# Side-chain swaps in a minibinder against a DUF5615 domain-containing protein

The target is a bacterial DUF5615 domain-containing protein.

Target sequence: MRFLFDENLSHRLVHLLADVVPGSQHPRGVDLLGATDDNIWRYAAGTGLVIVSKDDDFRQRALLYGPPPKVVWLAVGNAGTRAIAQHIRQNLLAISGFVQDPEAAVLILPRR

Starting minibinder sequence: MKKLKRILRKMSKAQQKKVKKRLLRKMLQVAEVFELAKALPPKEFKEAARDLQRLLIFALEAYNFLGDPKNPAFDKLLEAINKAAQ

In silico complex, binder last:
């Protein structure tokens, strides 16, 4: 599985998680900074990326339109980049099960 | 709210059925996550409740617009989440 991190998350997440989700992307690294949510949505669907975001819009799109793409929604508030990376790392089994479920559109990652 | 209704009206009945199934599944998951969140420290519980509140409000508005009978259990869930989110 490969992630597309929302632009309001740090681009450093690509590097911090490269050992467990290699080939993950951030809009900064693929010339999509400032792209519309619709363009990000279509890009993720066309490239097989799972969107990782704390934004309500992608979660709402997933509920209305369904996969692809799938959305992992982070309920992390003001957490720093390293805390976000660790939270994702701690939940990799749950995320993997979600990605494999053909009916699942959005996964909520609650606070720990 | 007018944008959500416009989107839903443009959907076929088959699409609406899929949306209702996803919304129902997610609202049930909100209930489960809310119960788990009660074990968090008070500040973290309040923040989790605010996140779940936004999700549940969106899901209920869409679900009720699609015309199924109201389910009082979800109204009670929203009431409990609203209290916790204050």
């Amino acid at each position: 599985m490969r992630f597309l991190f929302d632009e309001n998350l740090s681009h450093r997440l690509v590097h911090l998680l490269a050992d467990v989700v290699p080939g993950s992307q951030h809009p900064r690294g693929v010339d999509l900074l400032g792209a519309t949510d619709d363009n990000i949505w279509r890009y993720a669907a066309g490239t097989g990326l799972v969107i990782v975001s704390k934004d309500d819009d992608f979660r709402q799109r997933a509920l209305l339109y369904g996969p692809p793409p799938k959305v992992v929604w982070l309920a992390v508030g003001n957490a720093g980049t390293r805390a976000i990376a660790q939270h994702i790392r701690q939940n990799l089994l749950a995320i993997s099960g979600f990605v494999q479920d053909p009916e699942a559109a959005v996964l909520i990652l609650p606070r720990r | 709210m007018k944008k959500l209704k416009r989107i839903l009206r443009k959907m076929s009945k088959a699409q609406q059925k899929k949306v209702k199934k996803r919304l129902l599944r997610k609202m049930l998951q909100v209930a489960e996550v809310f119960e788990l969140a009660k074990a968090l420290p008070p500040k973290e519980f309040k923040e989790a409740a605010r996140d779940l509140q936004r999700l549940l409000i969106f899901a209920l508005e869409a679900y009720n617009f699609l015309g199924d009978p109201k389910n009082p259990a979800f109204d009670k869930l929203l009431e409990a989440i609203n209290k916790a989110a204050q």

All structures and binding effects described here are computed predictions, and none has been measured.

(1) The first mutant carries E47M in binder helix 3, where Glu47 forms a salt bridge with target Arg111. Predicted binding is essentially unchanged, and the starting sequence remains the working design. Met47 only grazes target Gly77 and Arg111, which suggests that this salt bridge adds little, as is common for charge pairs exposed to water.

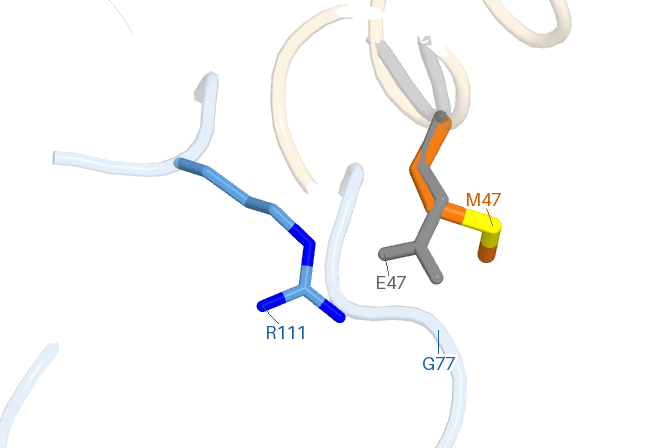
E47M beside target Gly77 and Arg111, with the old side chain in gray, the new one in orange and target residues in blue. Here and below, any dashes link polar atoms that lie close in one sampled model; only those that persist from model to model count as bonds in the text.

(2) D51I and L55Y are made together in helix 3, where Asp51 rests against target Trp73 and Ala75, and Leu55 against target Arg59 and Ile108. The mutant ranks far lower and is set aside. No reliable bound arrangement emerges. The tyrosine may be too bulky, or the isoleucine may displace a useful polar group, but the two effects cannot be separated.

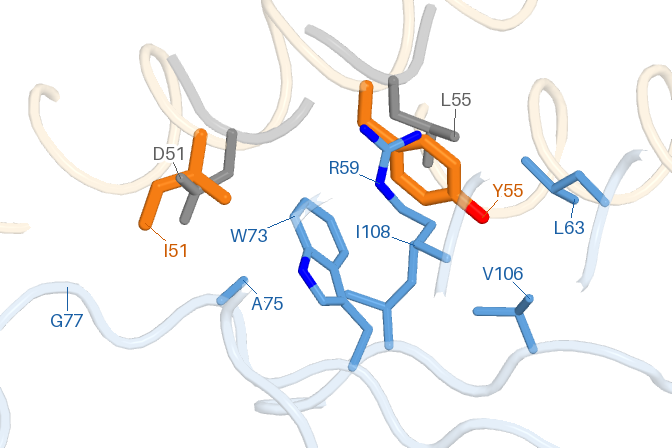
D51I and L55Y among target residues including Arg59, Trp73, Ala75 and Ile108.

(3) L55I replaces the same leucine, next to target Arg59 and Ile108, with its β-branched isomer. The ranking is about level, so the working design stands. Ile55 keeps both partners and adds target Trp73, while binder Lys26 loses its packing against target Val106. The site appears to accept either aliphatic shape.

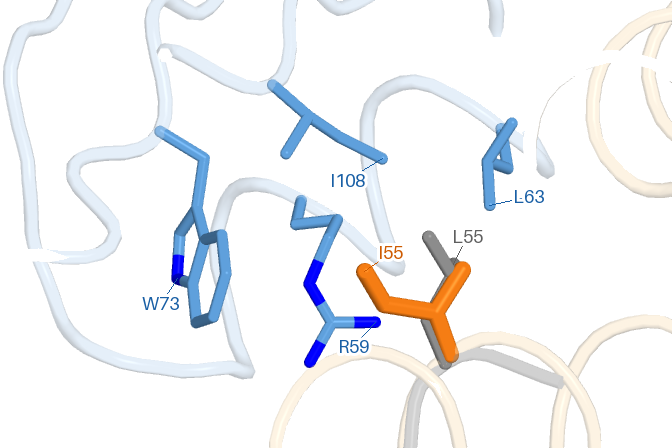
L55I with target Arg59, Leu63, Trp73 and Ile108.

(4) R54Y changes a helix 3 arginine that lies against target Asp56 and forms a salt bridge with it, while sitting near the like charge of target Arg59. Predicted binding is greatly reduced, and Arg54 stays. The mutant cannot be placed on the target with confidence. Pairing with Asp56 probably outweighs any repulsion from Arg59, and a neutral ring cannot supply that pairing.

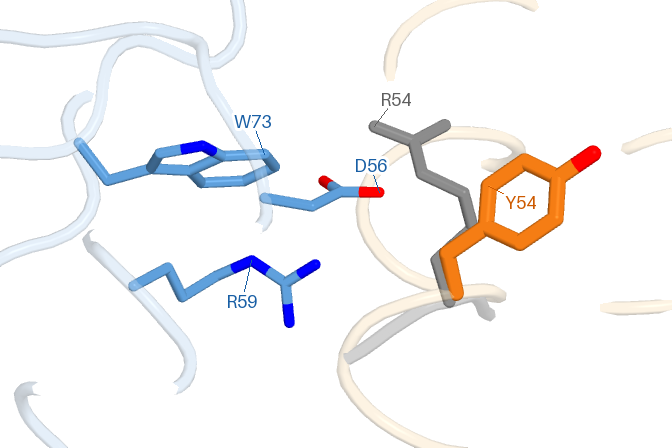
R54Y near target Asp56, Arg59 and Trp73.

(5) A48S and D51L both fall in helix 3, where Ala48 has no consistent target contact and Asp51 meets target Trp73 and Ala75. The pair ranks worse and is dropped. Ser48 finds no steady partner either, and Leu51 touches the same residues as the aspartate, so the contacts do not explain the decline. Both mutants with a hydrophobic residue at binder position 51 fare poorly, hinting at a polar preference, although neither isolates that swap.

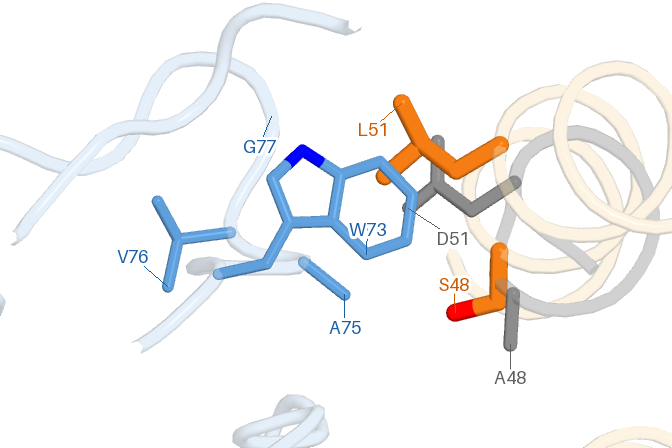
A48S and D51L alongside target Trp73, Ala75, Val76 and Gly77.

(6) F58S exchanges the helix 3 phenylalanine that lies across target Gln60, Leu63 and Leu64 for serine. This mutant ranks far below the working design and is not kept. Its position on the target is uncertain. A small hydroxyl side chain presumably cannot cover the two leucines as the aromatic ring does.

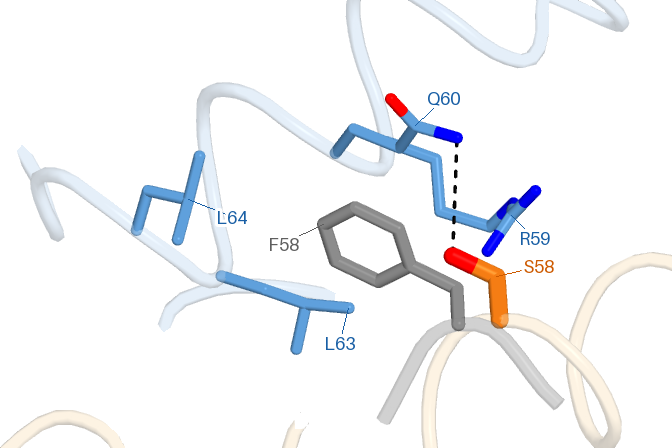
F58S facing target Arg59, Gln60, Leu63 and Leu64.

(7) E35K reverses the charge of a helix 2 glutamate with no lasting target contact, while L55I again replaces the leucine beside target Arg59 and Ile108. Predicted binding is about the same, and neither swap is carried forward. As before, Ile55 adds target Trp73 and binder Lys26 loses packing with target Val106; binder Ile7 also reaches target Leu64. Lys35 stays unengaged, so its charge seems to matter little.

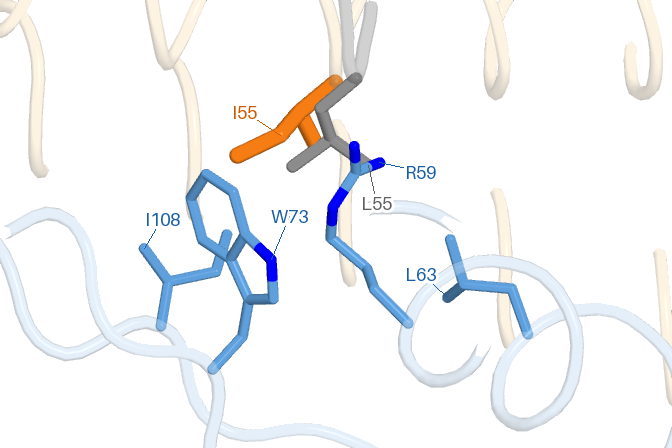
The L55I swap of this mutant, with target Arg59, Leu63, Trp73 and Ile108.

(8) V19L adds one carbon to a helix 2 side chain that sits against target Leu64. The result is a large reduction in predicted binding, and valine is retained. With no dependable model of the complex, the new contacts are unknown. One plausible reading is that the fit around target Leu64 is too snug for a longer side chain.

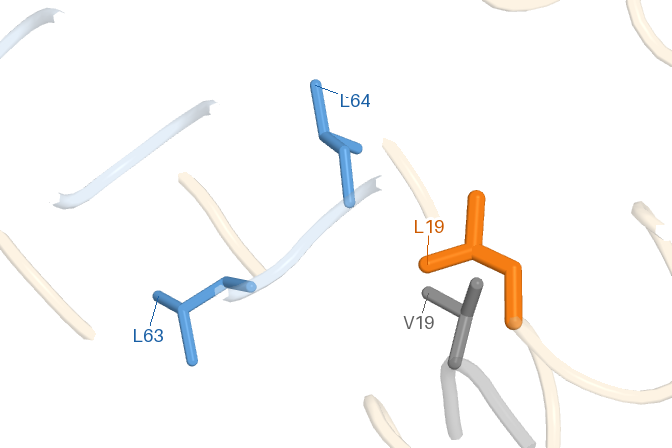
V19L next to target Leu63 and Leu64.

(9) R22Y alters a helix 2 arginine that hydrogen-bonds to the backbone of target Leu63 and Leu64 and touches target Gly66. It ranks far worse, leaving the working design as it is. No convincing binding mode is found. Arginine can donate several hydrogen bonds to the free carbonyls at the end of a helix, a role that tyrosine's single hydroxyl is unlikely to fill.

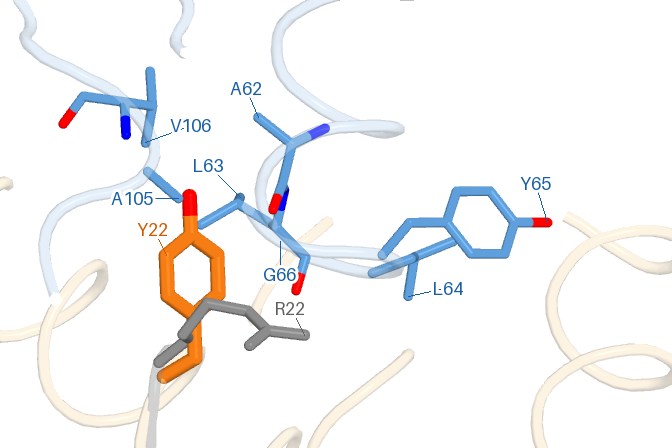
R22Y overlaid on the working design's pose, with target residues including Leu63, Leu64 and Gly66.

(10) A48T puts threonine in place of the helix 3 alanine that lacks a steady target partner. Predicted binding is greatly improved, and this mutant becomes the working design. Thr48 lightly brushes target Ala75 and Arg111, and binder Arg22 gains packing against target Leu63. These modest contacts do not fully explain so large a gain. Threonine's extra methyl group may help seat the helix in a way serine does not, though serine appears only alongside D51L.

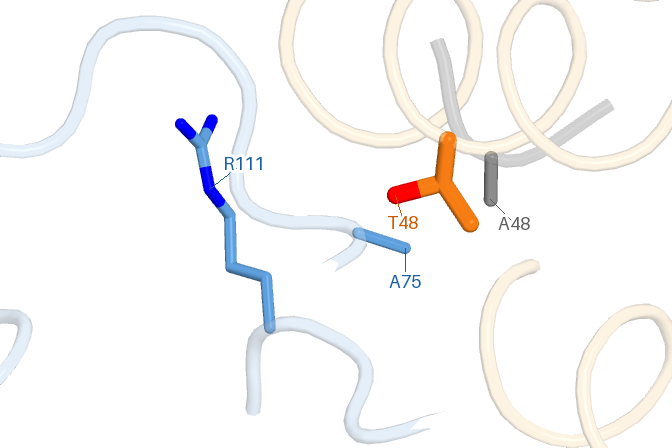
A48T with target Ala75 and Arg111.

(11) Q29V in helix 2 is combined with E44D in helix 3. In the working design, Gln29 lies against target Ile108 and hydrogen-bonds to its backbone, while Glu44 contacts target Arg111 and forms a salt bridge with it. The mutant ranks much lower and is discarded. Val29 scarcely reaches Ile108, and Asp44 touches Arg111 without the salt bridge. Binder Arg22 and Leu40 also lose packing against target Leu63 and Arg111, respectively. Each shorter side chain gives up a polar interaction, so either could be responsible.

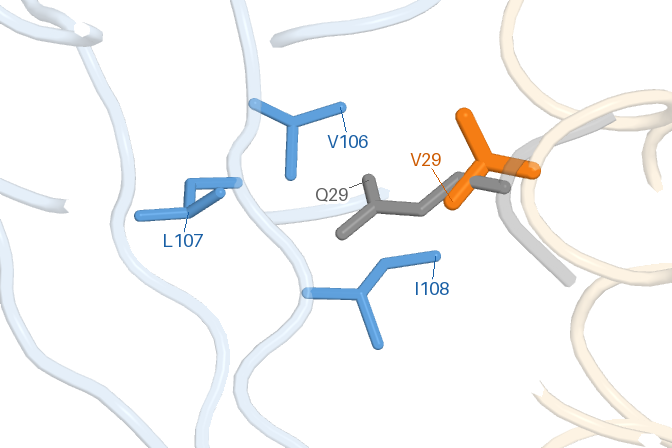
Q29V beside target Val106, Leu107 and Ile108.

(12) R22N and K26R lie a turn apart in helix 2. Arg22 bonds to the backbone of target Leu63 and Leu64 and touches Leu63 and Gly66; Lys26 runs along target Leu63, Val106 and Ile108 and bonds to the Val106 backbone. Predicted binding is sharply reduced, and neither swap is kept. The complex is too uncertain to assign contacts. Losing binder Arg22 is a likely cause, given R22Y, but the bulkier Arg26 may contribute.

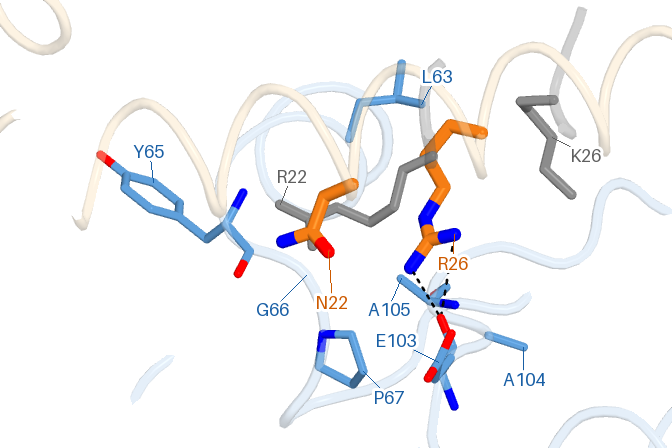
R22N and K26R among target residues including Leu63, Gly66, Glu103 and Ala105.

(13) L55A trims the helix 3 leucine, which now contacts target Arg59, Trp73 and Ile108. The mutant ranks higher and takes over as the working design. Ala55 still meets Arg59 and Trp73. Binder Gln29 gains a hydrogen bond to the backbone of target Val106 and packing against Leu107, and binder Glu32 forms a salt bridge with target Arg111. In exchange, binder Val33 leaves target Pro110, and binder Leu40 leaves target Arg111 and Arg112. The smaller residue may let helix 2 settle against the target strand, which the leucine-sized isoleucine would not allow.

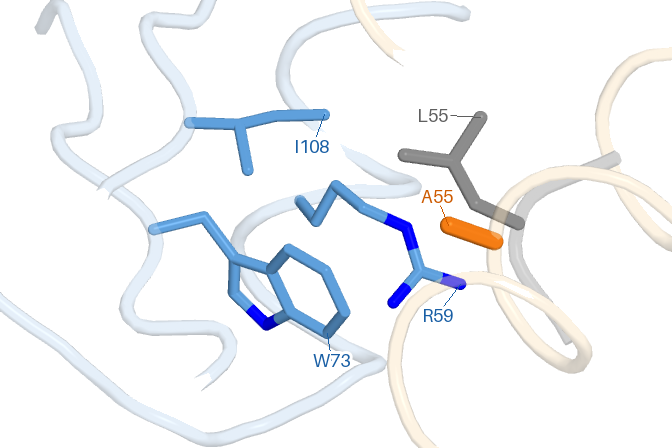
L55A with target Arg59, Trp73 and Ile108.

(14) Q29Y replaces the helix 2 glutamine that bonds to the backbone of target Val106 and Ile108 and rests on Leu107 and Ile108. A much worse ranking follows, so Gln29 remains. Tyr29 preserves the packing and the Ile108 bond but loses the bond to Val106. Other contacts shift too: target Arg111 trades binder Glu32 and Leu36 for binder Leu40 and Glu44. An amide can donate and accept hydrogen bonds through separate atoms, which probably suits this strand better than tyrosine or valine does.

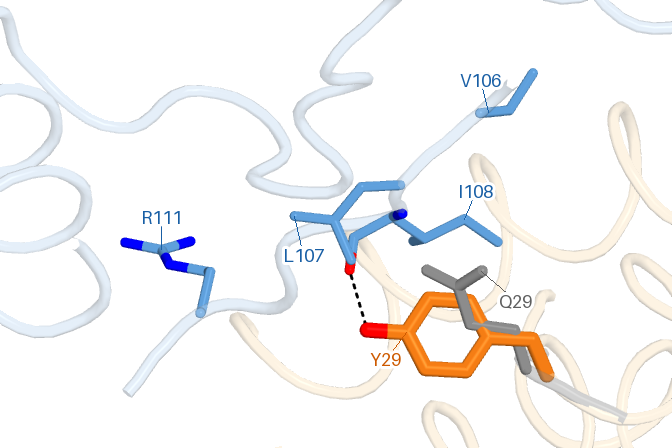
Q29Y alongside target Val106, Leu107, Ile108 and Arg111.

(15) V30A shortens a helix 2 valine that makes only glancing contact with target Ile108. Predicted binding is reduced, and the swap is not adopted. Ala30 makes a similarly faint contact, but binder Glu32 and Leu36 lose target Arg111 and binder Leu52 loses target Ala75, while binder Val33 and Leu40 regain their earlier partners. The valine may act indirectly, by supporting the arrangement of the binder's helices.

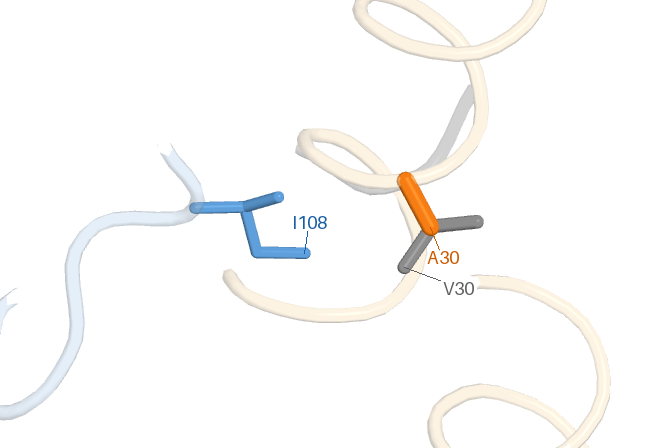
V30A near target Ile108.

(16) K26Q is paired with D68G. Lys26 in helix 2 contacts target Leu63, Val106 and Ile108 and bonds to the Val106 backbone, whereas Asp68 sits in a binder loop with no regular target contact. The mutant ranks better and becomes the working design. Gln26 keeps Leu63 and Ile108 and gives up Val106 for packing and a hydrogen bond with target Arg59. Gly68 remains unengaged, binder Ile7 loses target Leu64, and binder Asp51 loses target Trp73. Replacing a positive charge near Arg59 with a hydrogen-bond acceptor is a plausible benefit, but an effect of the loop glycine cannot be excluded.

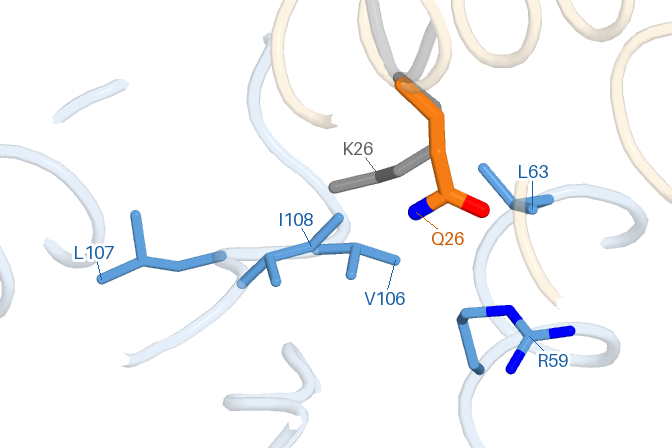
K26Q with target Arg59, Leu63, Val106, Leu107 and Ile108.

The best design overall carries K26Q, A48T, L55A and D68G. It ranks far higher than the start, and its interface is predicted with confidence.

Final sequence: MKKLKRILRKMSKAQQKKVKKRLLRQMLQVAEVFELAKALPPKEFKETARDLQRALIFALEAYNFLGGPKNPAFDKLLEAINKAAQ

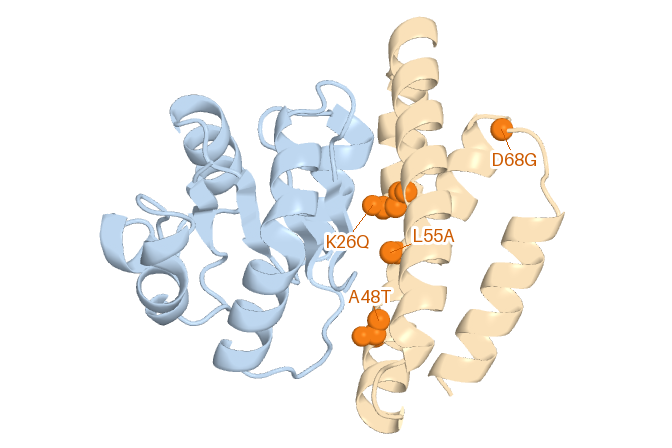
The whole final complex, with the target in pale blue, the binder in pale orange and side chains that differ from the start as orange spheres.

Taken together, the predictions favor a binder that covers target Leu63 and Leu64 with closely fitted hydrophobic side chains: an aromatic Phe58 and a compact Val19, joined by Leu4, Met11 and Leu23. Around this patch they favor specific polar partners. Binder Arg22 bonds to the backbone at the end of the target helix, binder Gln29 to the backbone of target Val106 and Ile108, and binder Arg54 pairs with target Asp56. Threonine is preferred at binder position 48, where in the final model it hydrogen-bonds to the backbone of target Ala75, as are alanine at 55 and valine at 30. Support for a neutral Gln26 and a polar Asp51 in the binder comes only from paired swaps.

The predictions disfavor tyrosine in place of binder Arg22, Gln29 or Arg54, a longer side chain at 19, small ones at 30 or 58, and possibly a bulky ring at 55 or a hydrophobic residue at 51. Binder positions 35 and 47 appear tolerant of the swaps tried.